The binder covers a patch of loops and helices on a CoA-binding domain-containing protein from Euryarchaeota, where hydrophobic side chains lie among charged ones.

Target: MDDSDTADPDATDPDTADSNSTDPDATGPDPSAPLETRMDALLDAETVAVVGCSRTPEKAAHRIPKYLQENGYRIVPVNPSADTILDEPAYDSLTEVPRDITIDVVDVFRPSEAVPGVVDDVLERREVVGDVDGLWLQLGIRNDDAAERAAAAGVAVVQDRCMKVEHERLR

Starting minibinder, 73 residues: SLDEIVRRLMDPDVPLSPAERIDLRINLYEELAERARRLGRPDLDVREGIERLYREAREEARRRREAALAAAQ

This is the structural model for those sequences.
């Protein structure tokens, strides 16, 4: 096996390569892991871009990102109708977020029929910037075909779960 | 009440925008998680409880429709 530090730093034994990697990128969230493992991995994010983030304090799309911000996450709001949300600059789209901001997870508060377009934007950003290892669709939001597209491209996907509730449960 | 939240989500005569529907579902999930914490079960995944509530609401709606049809005959 080629012992270079690509995806397989030690090719002689799969157990050795997976278990002993010191490269964090080589052990990022696994798209095919069980749901609880995927949720746990995505909750380790530092920066969460929130697609469909709301300025309206009563909405879940404001309250949930606010909870995350209060619990140590950097929030990057994505909403073309706002300049600022939660004291952060808001961007019109994922692809307009500056490259010097590394997005770990995209958290989605858009209807299920909008999810394919969000996945298109995620995959474009991954191609251009190389970030976004996770996609979290909030409770009531599910699109199995779009989720499969994201997973096939290496994105760990969680659907139909509330990121706040799972954070409270798992942390 | 949780039953009222579920009935509002399932009621075709109450117009909910997509955004309102998402918000109401998140509130339901948060409420169930809070109840689990109060019962000493903060580790409980409440998703199965939500699915059970939806299943019970659909079954009740089916029974009411069948009773109404029988009464019309």
């Amino acid at each position: 096996m080629d012992d270079s530090d690509t995806a397989d730093p030690d090719a002689t034994d799969p157990d050795t390569a997976d278990s002993n990697s010191t490269d964090p990128d080589a052990t990022g969230p696994d798209p095919s892991a069980p749901l609880e493992t995927r949720m746990d991995a995505l909750l380790d994010a530092e920066t969460v871009a929130v697609v469909g983030c709301s300025r309206t304090p009563e909405k879940a799309a404001h309250r949930i990102p606010k909870y995350l911000q209060e619990n140590g996450y950097r929030i990057v709001p994505v909403n073309p109708s706002a300049d600022t949300i939660l004291d952060e600059p808001a961007y019109d789209s994922l692809t307009e977020v500056p490259r010097d901001i590394t997005i770990d997870v995209v958290d989605v508060f858009r209807p299920s029929e909008a999810v394919p377009g969000v996945v298109d934007d995620v995959l474009e950003r991954r191609e251009v910037v190389g970030d976004v290892d996770g996609l979290w669709l909030q409770l009531g939001i599910r699109n199995d075909d779009a989720a499969e597209r994201a997973a096939a491209a290496g994105v760990a996907v969680v659907q139909d779960r509330c990121m706040k509730v799972e954070h409270e449960r798992l942390r | 009440s949780l039953d009222e939240i579920v009935r509002r989500l399932m009621d075709p005569d109450v117009p909910l925008s997509p955004a309102e529907r998402i918000d109401l579902r998140i509130n339901l999930y948060e409420e169930l998680a809070e109840r689990a914490r109060r019962l000493g079960r903060p580790d409980l995944d409440v998703r199965e409880g939500i699915e059970r509530l939806y299943r019970e609401a659909r079954e009740e709606a089916r029974r009411r429709r069948e009773a109404a049809l029988a009464a019309a005959q």

The binder's second helix runs across this patch, placing I22 on target I141, I26 on target A60, I64 and F109, and Y29 on target L139, C162 and V165. The following loop and third helix reach target D160 and R161. All structures here, and all gains, losses and ties in binding, are computed rather than measured.

## Mutant 1: positions 26 and 58

If I26E and R58H were made, binding would probably improve. Glutamate at binder position 26 keeps the packing against target A60 and I64, trades F109 for Q138, L139 and C162, and hydrogen-bonds to Q138 and the L139 backbone. Binder residue 58 has no steady contact before or after, so reaching these polar groups is the likelier explanation, though neither mutation is tested alone. This mutant becomes the current lead.

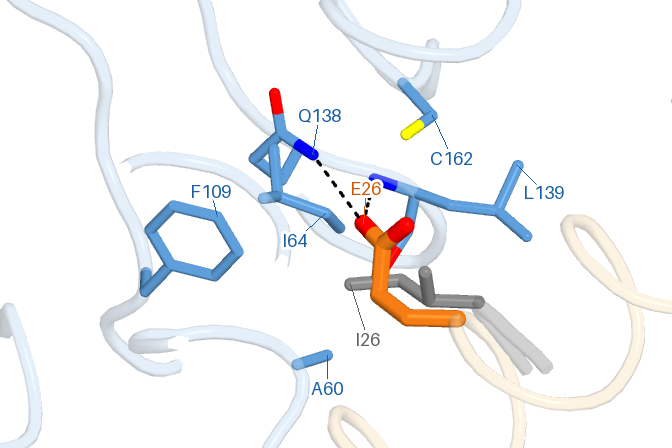
I26E among target A60, I64, F109, Q138 and L139, with the old side chain gray, the new one orange and target residues blue. Only one of the repeated predictions is pictured each time, with dashes for its possible hydrogen bonds; the description keeps to bonds found in a majority of the models.

## Mutant 2: positions 30 and 51

With E30Y and E51I, binding is expected to fall far below that of the current lead. Tyrosine cannot make binder E30's salt bridges to target R63 and K164, while E51I removes a like charge near target D160. The mutant cannot be placed reliably, so its new contacts are unknown.

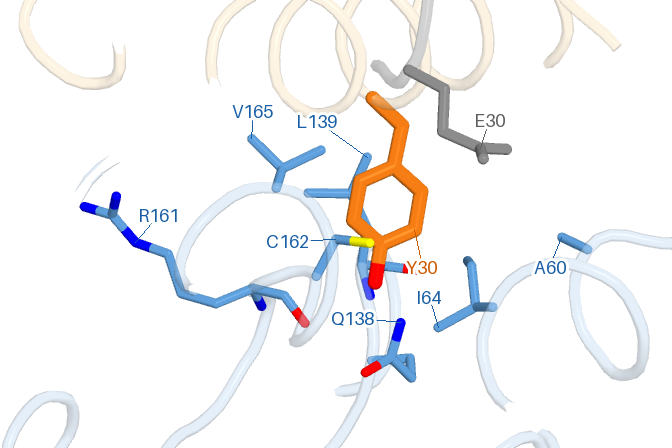
E30Y laid onto the lead's pose, with target I64, L139, C162 and V165.

## Mutant 3: positions 30 and 44

Pairing E30Y with L44D is predicted to reduce affinity sharply. L44, in the binder's loop, only grazes target R169, and again no dependable binding mode emerges. Suspicion falls on the tyrosine common to both mutants.

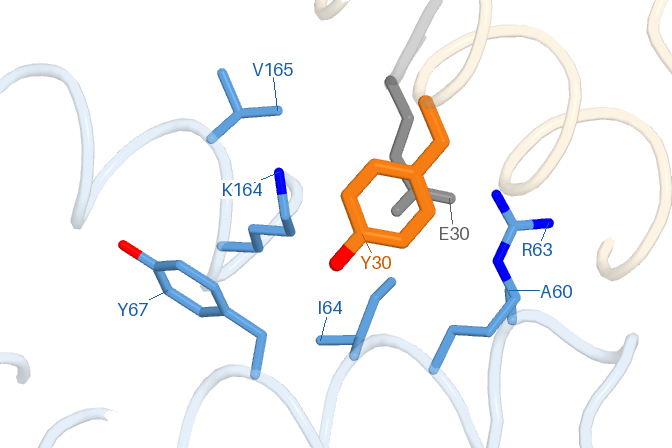
E30Y beside target R63, I64, Y67 and K164.

## Mutant 4: positions 23 and 43

Making D23Y and D43N would probably compromise binding severely. Binder D23 lies against target K59 and hydrogen-bonds to the A60 backbone, whereas binder D43 just brushes target R169. The new arrangement is uncertain, but a bulky ring plausibly cannot replace a short carboxylate next to the backbone.

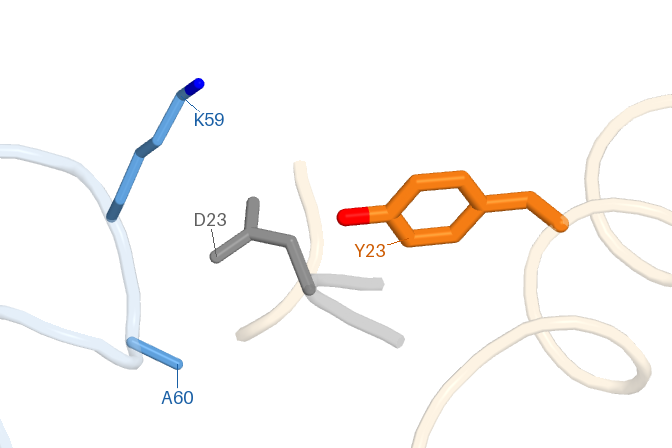
D23Y laid onto the lead's pose, beside target K59 and A60.

## Mutant 5: positions 29 and 45

Once Y29K and D45Y are introduced, binding is expected to drop steeply. Binder Y29 rests on target L139, R161, C162 and V165 and hydrogen-bonds to E166, while binder D45 forms a salt bridge with target R161. Losing the ring and the charge pair together may be why no convincing complex forms.

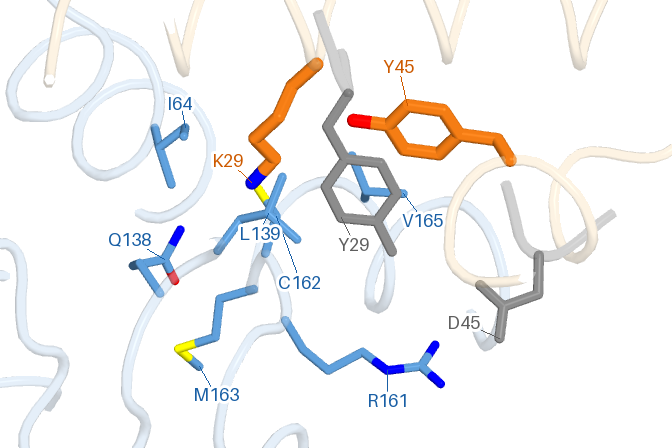
Y29K and D45Y laid onto the lead's pose, with target L139, R161, C162 and V165.

## Mutant 6: positions 25 and 33

R25Y with A33F is computed to be affinity-neutral. Binder residue 25 adds target L139 to its contact with G140, and binder residue 33 extends from target V165 to E168 and R169. Both rings fit, but the extra packing brings no evident gain, and the current lead stays.

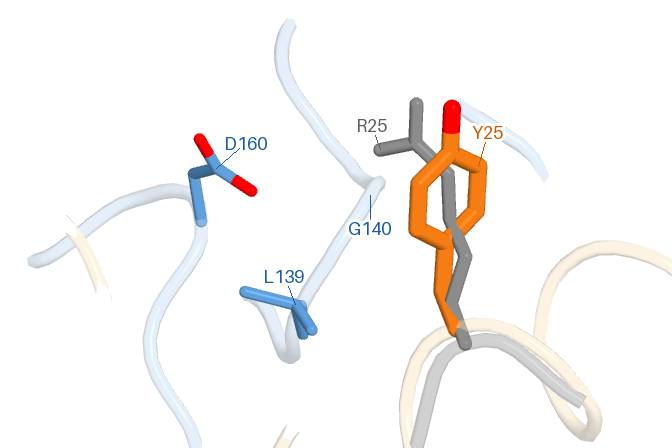
R25Y near target L139, G140 and D160.

## Mutant 7: positions 23 and 29

If D23N and Y29F were made, binding would probably suffer badly. The binder loses the charge facing the target's A60 backbone and the hydroxyl that bonds to target E166. Both mutations preserve shape, which points toward polar interactions, but without a trustworthy model or separate mutants neither can be blamed.

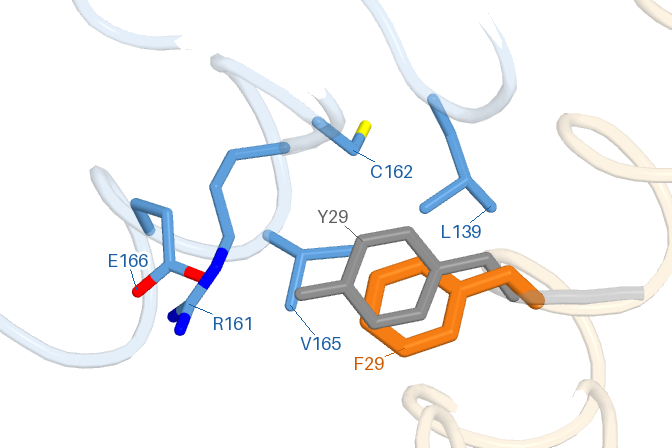
Y29F among target L139, R161, C162, V165 and E166.

## Mutant 8: positions 19 and 30

With A19E and E30T, binding is expected to rise far above that of the current lead. Binder residue 19, previously without a steady partner, now sits against target P111. Binder T30 gives up the salt bridges to target R63 and K164 and lightly touches I64, C162 and V165. Binder N27 gains contact with target A60 and a hydrogen bond to the E58 backbone, although the bonds from binder E26 to target L139 and from binder Y29 to target E166 disappear.

The salt bridges at position 30 are thus dispensable here, suggesting that tyrosine's problem is bulk. Both mutations are carried forward.

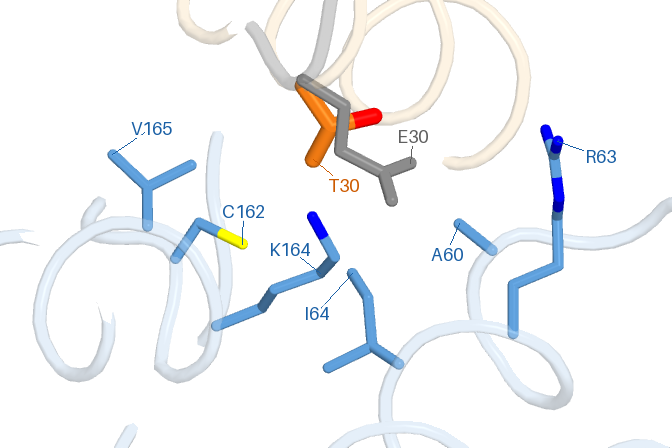
E30T among target R63, I64, C162, K164 and V165.

## Mutant 9: positions 23 and 25

D23Y with R25M is predicted to be strongly affinity-reducing. Binder R25 only skims target L139, G140 and D160 in the current lead, while D23Y again removes the carboxylate bonded to target A60. That loss seems the likelier cause, though the mutant's placement is too uncertain to inspect.

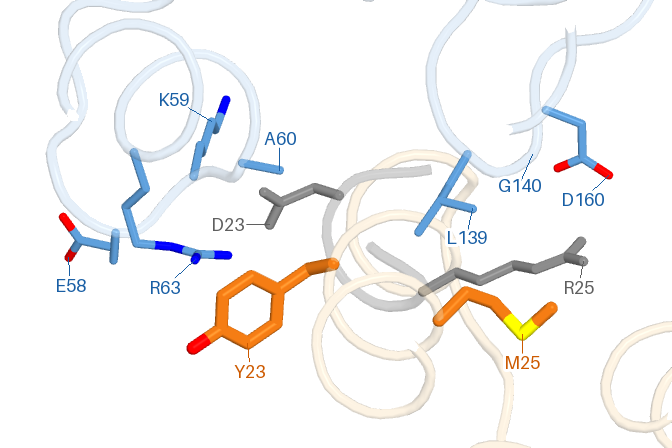
D23Y and R25M with target K59, A60, L139, G140 and D160.

## Mutant 10: positions 25 and 47

Introducing R25N and R47Q would probably weaken binding. Binder N25 remains marginal. In the third helix, Q47 still meets target R161 but leaves L139 and replaces the D160 salt bridge with a backbone hydrogen bond. The binder shifts: its E26 gains contacts, but its E19 leaves target P111 and its N27 leaves target E58 and A60. The arginine's charge pair may help hold the binder in register.

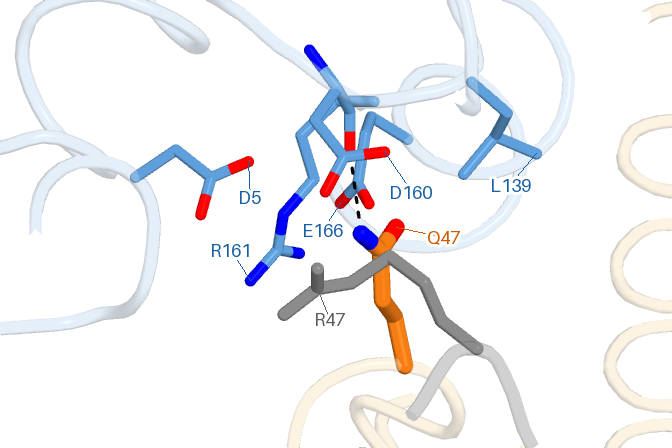
R47Q near target L139, D160 and R161.

## Mutant 11: positions 23 and 37

Once D23E and R37Y are in place, a large decrease in binding is expected. Glutamate keeps the charge but may overshoot the target's A60 backbone, and tyrosine forfeits binder R37's salt bridge to target E168. With no well-defined complex, either could be responsible.

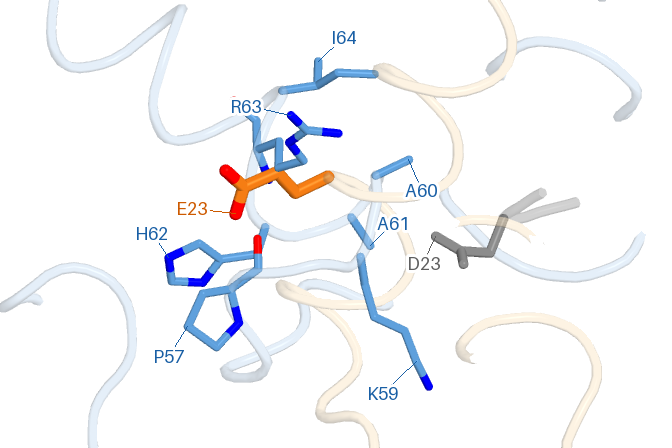
D23E laid onto the lead's pose, beside target K59, A60 and A61.

## Mutant 12: positions 26 and 37

E26P with R37K is computed to lower affinity greatly. Lysine could in principle still pair with target E168. Proline, however, removes binder E26's hydrogen bond to target Q138 and probably distorts the second helix, though no reliable structure is available to show it.

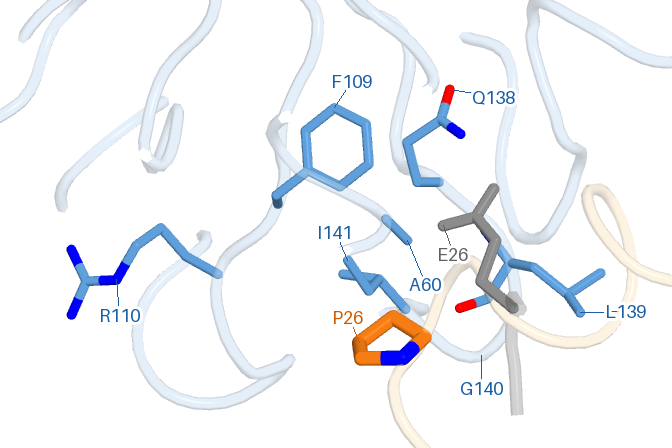
E26P laid onto the lead's pose, with target A60, F109, Q138 and L139.

## Mutant 13: positions 26 and 27

If E26T and N27Y were made, binding would probably be much weaker. Binder T26 still meets target A60 and I64 but no longer reaches Q138, L139 or C162. Binder Y27 finds no steady partner, losing the hydrogen bonds to target E58 and R63, and binder E19 and I22 come away from target P111. Threonine looks too short for its site, and tyrosine too large for its own.

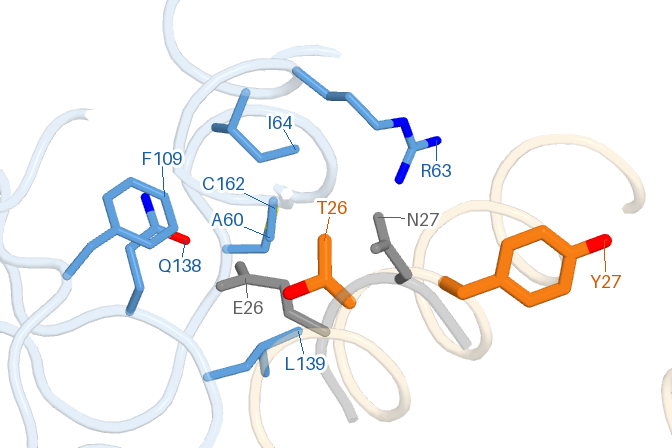
E26T and N27Y among target A60, R63, I64, Q138 and L139.

## Mutant 14: positions 23 and 27

With D23Y and N27Y, binding is expected to decline steeply from the current lead. Both original side chains hydrogen-bond to the target backbone, at A60 and E58 respectively. The mutant has no credible placement, consistent with this stretch of the target preferring small polar partners.

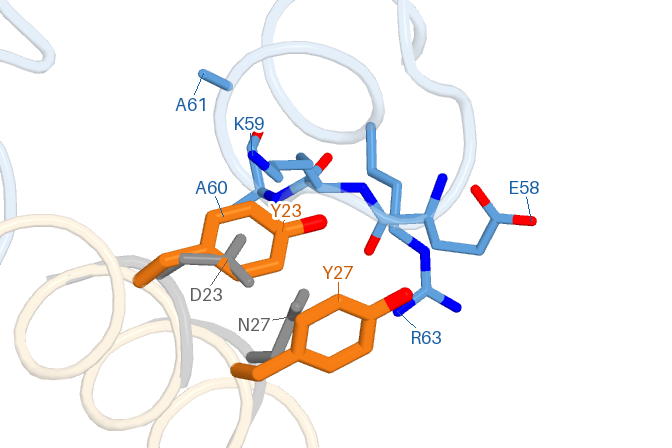
N27Y and D23Y laid onto the lead's pose, beside target E58, K59, A60 and R63.

## Mutant 15: positions 25 and 48

R25K with E48A is predicted to enhance affinity. Binder K25 settles against target L139, which the arginine only grazes, while binder residue 48 has no steady contact in either form. Tyrosine at 25 also reaches L139 in mutant 6 without a gain, so contacts alone do not explain this result. Both mutations are kept.

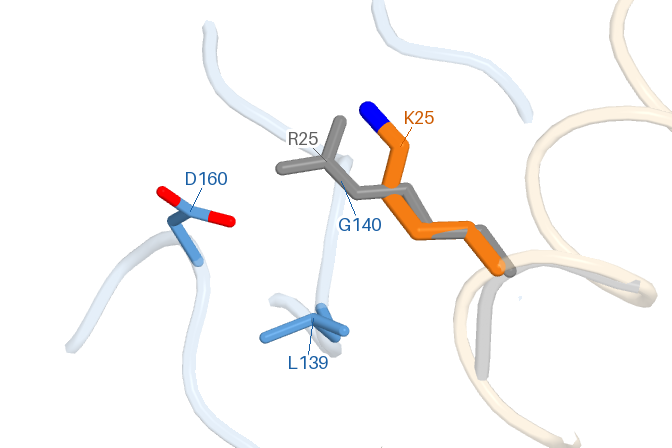
R25K near target L139, G140 and D160.

## What the target wants

The best design is mutant 15, which carries A19E, R25K, I26E, E30T, E48A and R58H and is predicted to bind far better than the starting design.

Final sequence: SLDEIVRRLMDPDVPLSPEERIDLKENLYTELAERARRLGRPDLDVRAGIERLYREAHEEARRRREAALAAAQ

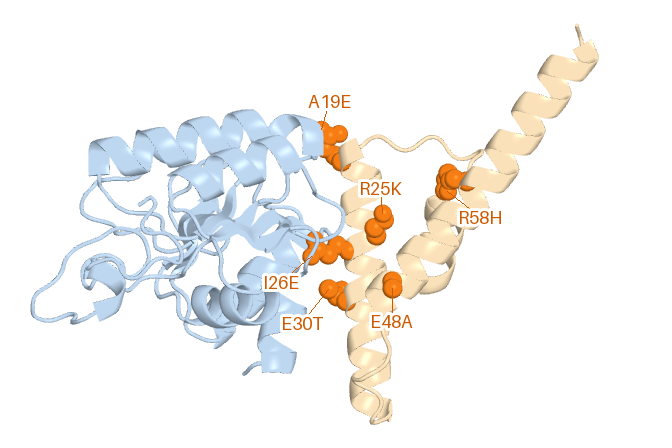
The final complex, with the target pale blue, the binder pale orange and side chains that differ from the start as orange spheres.

The predictions favor an interface carried by the binder's second helix, although paired mutations make each preference an inference. Packing comes from binder P18, E19 and I22 around target P111, binder K25 on target L139, and binder Y29 over target L139, C162 and V165. At binder position 26, glutamate is favored, being long enough to pack and hydrogen-bond to target Q138. Short polar D23 and N27 on the binder suit the target backbone at A60 and E58, and a compact threonine suits binder position 30. Binder R37 and R47 supply positive partners for target E168 and D160.

The predictions argue against tyrosine at binder positions 23, 27 and 30, proline or threonine at 26, and giving up Y29 or R47. Even conservative replacements of D23 appear only in much poorer mutants, and adding aromatic bulk at 25 and 33 together brings no predicted benefit.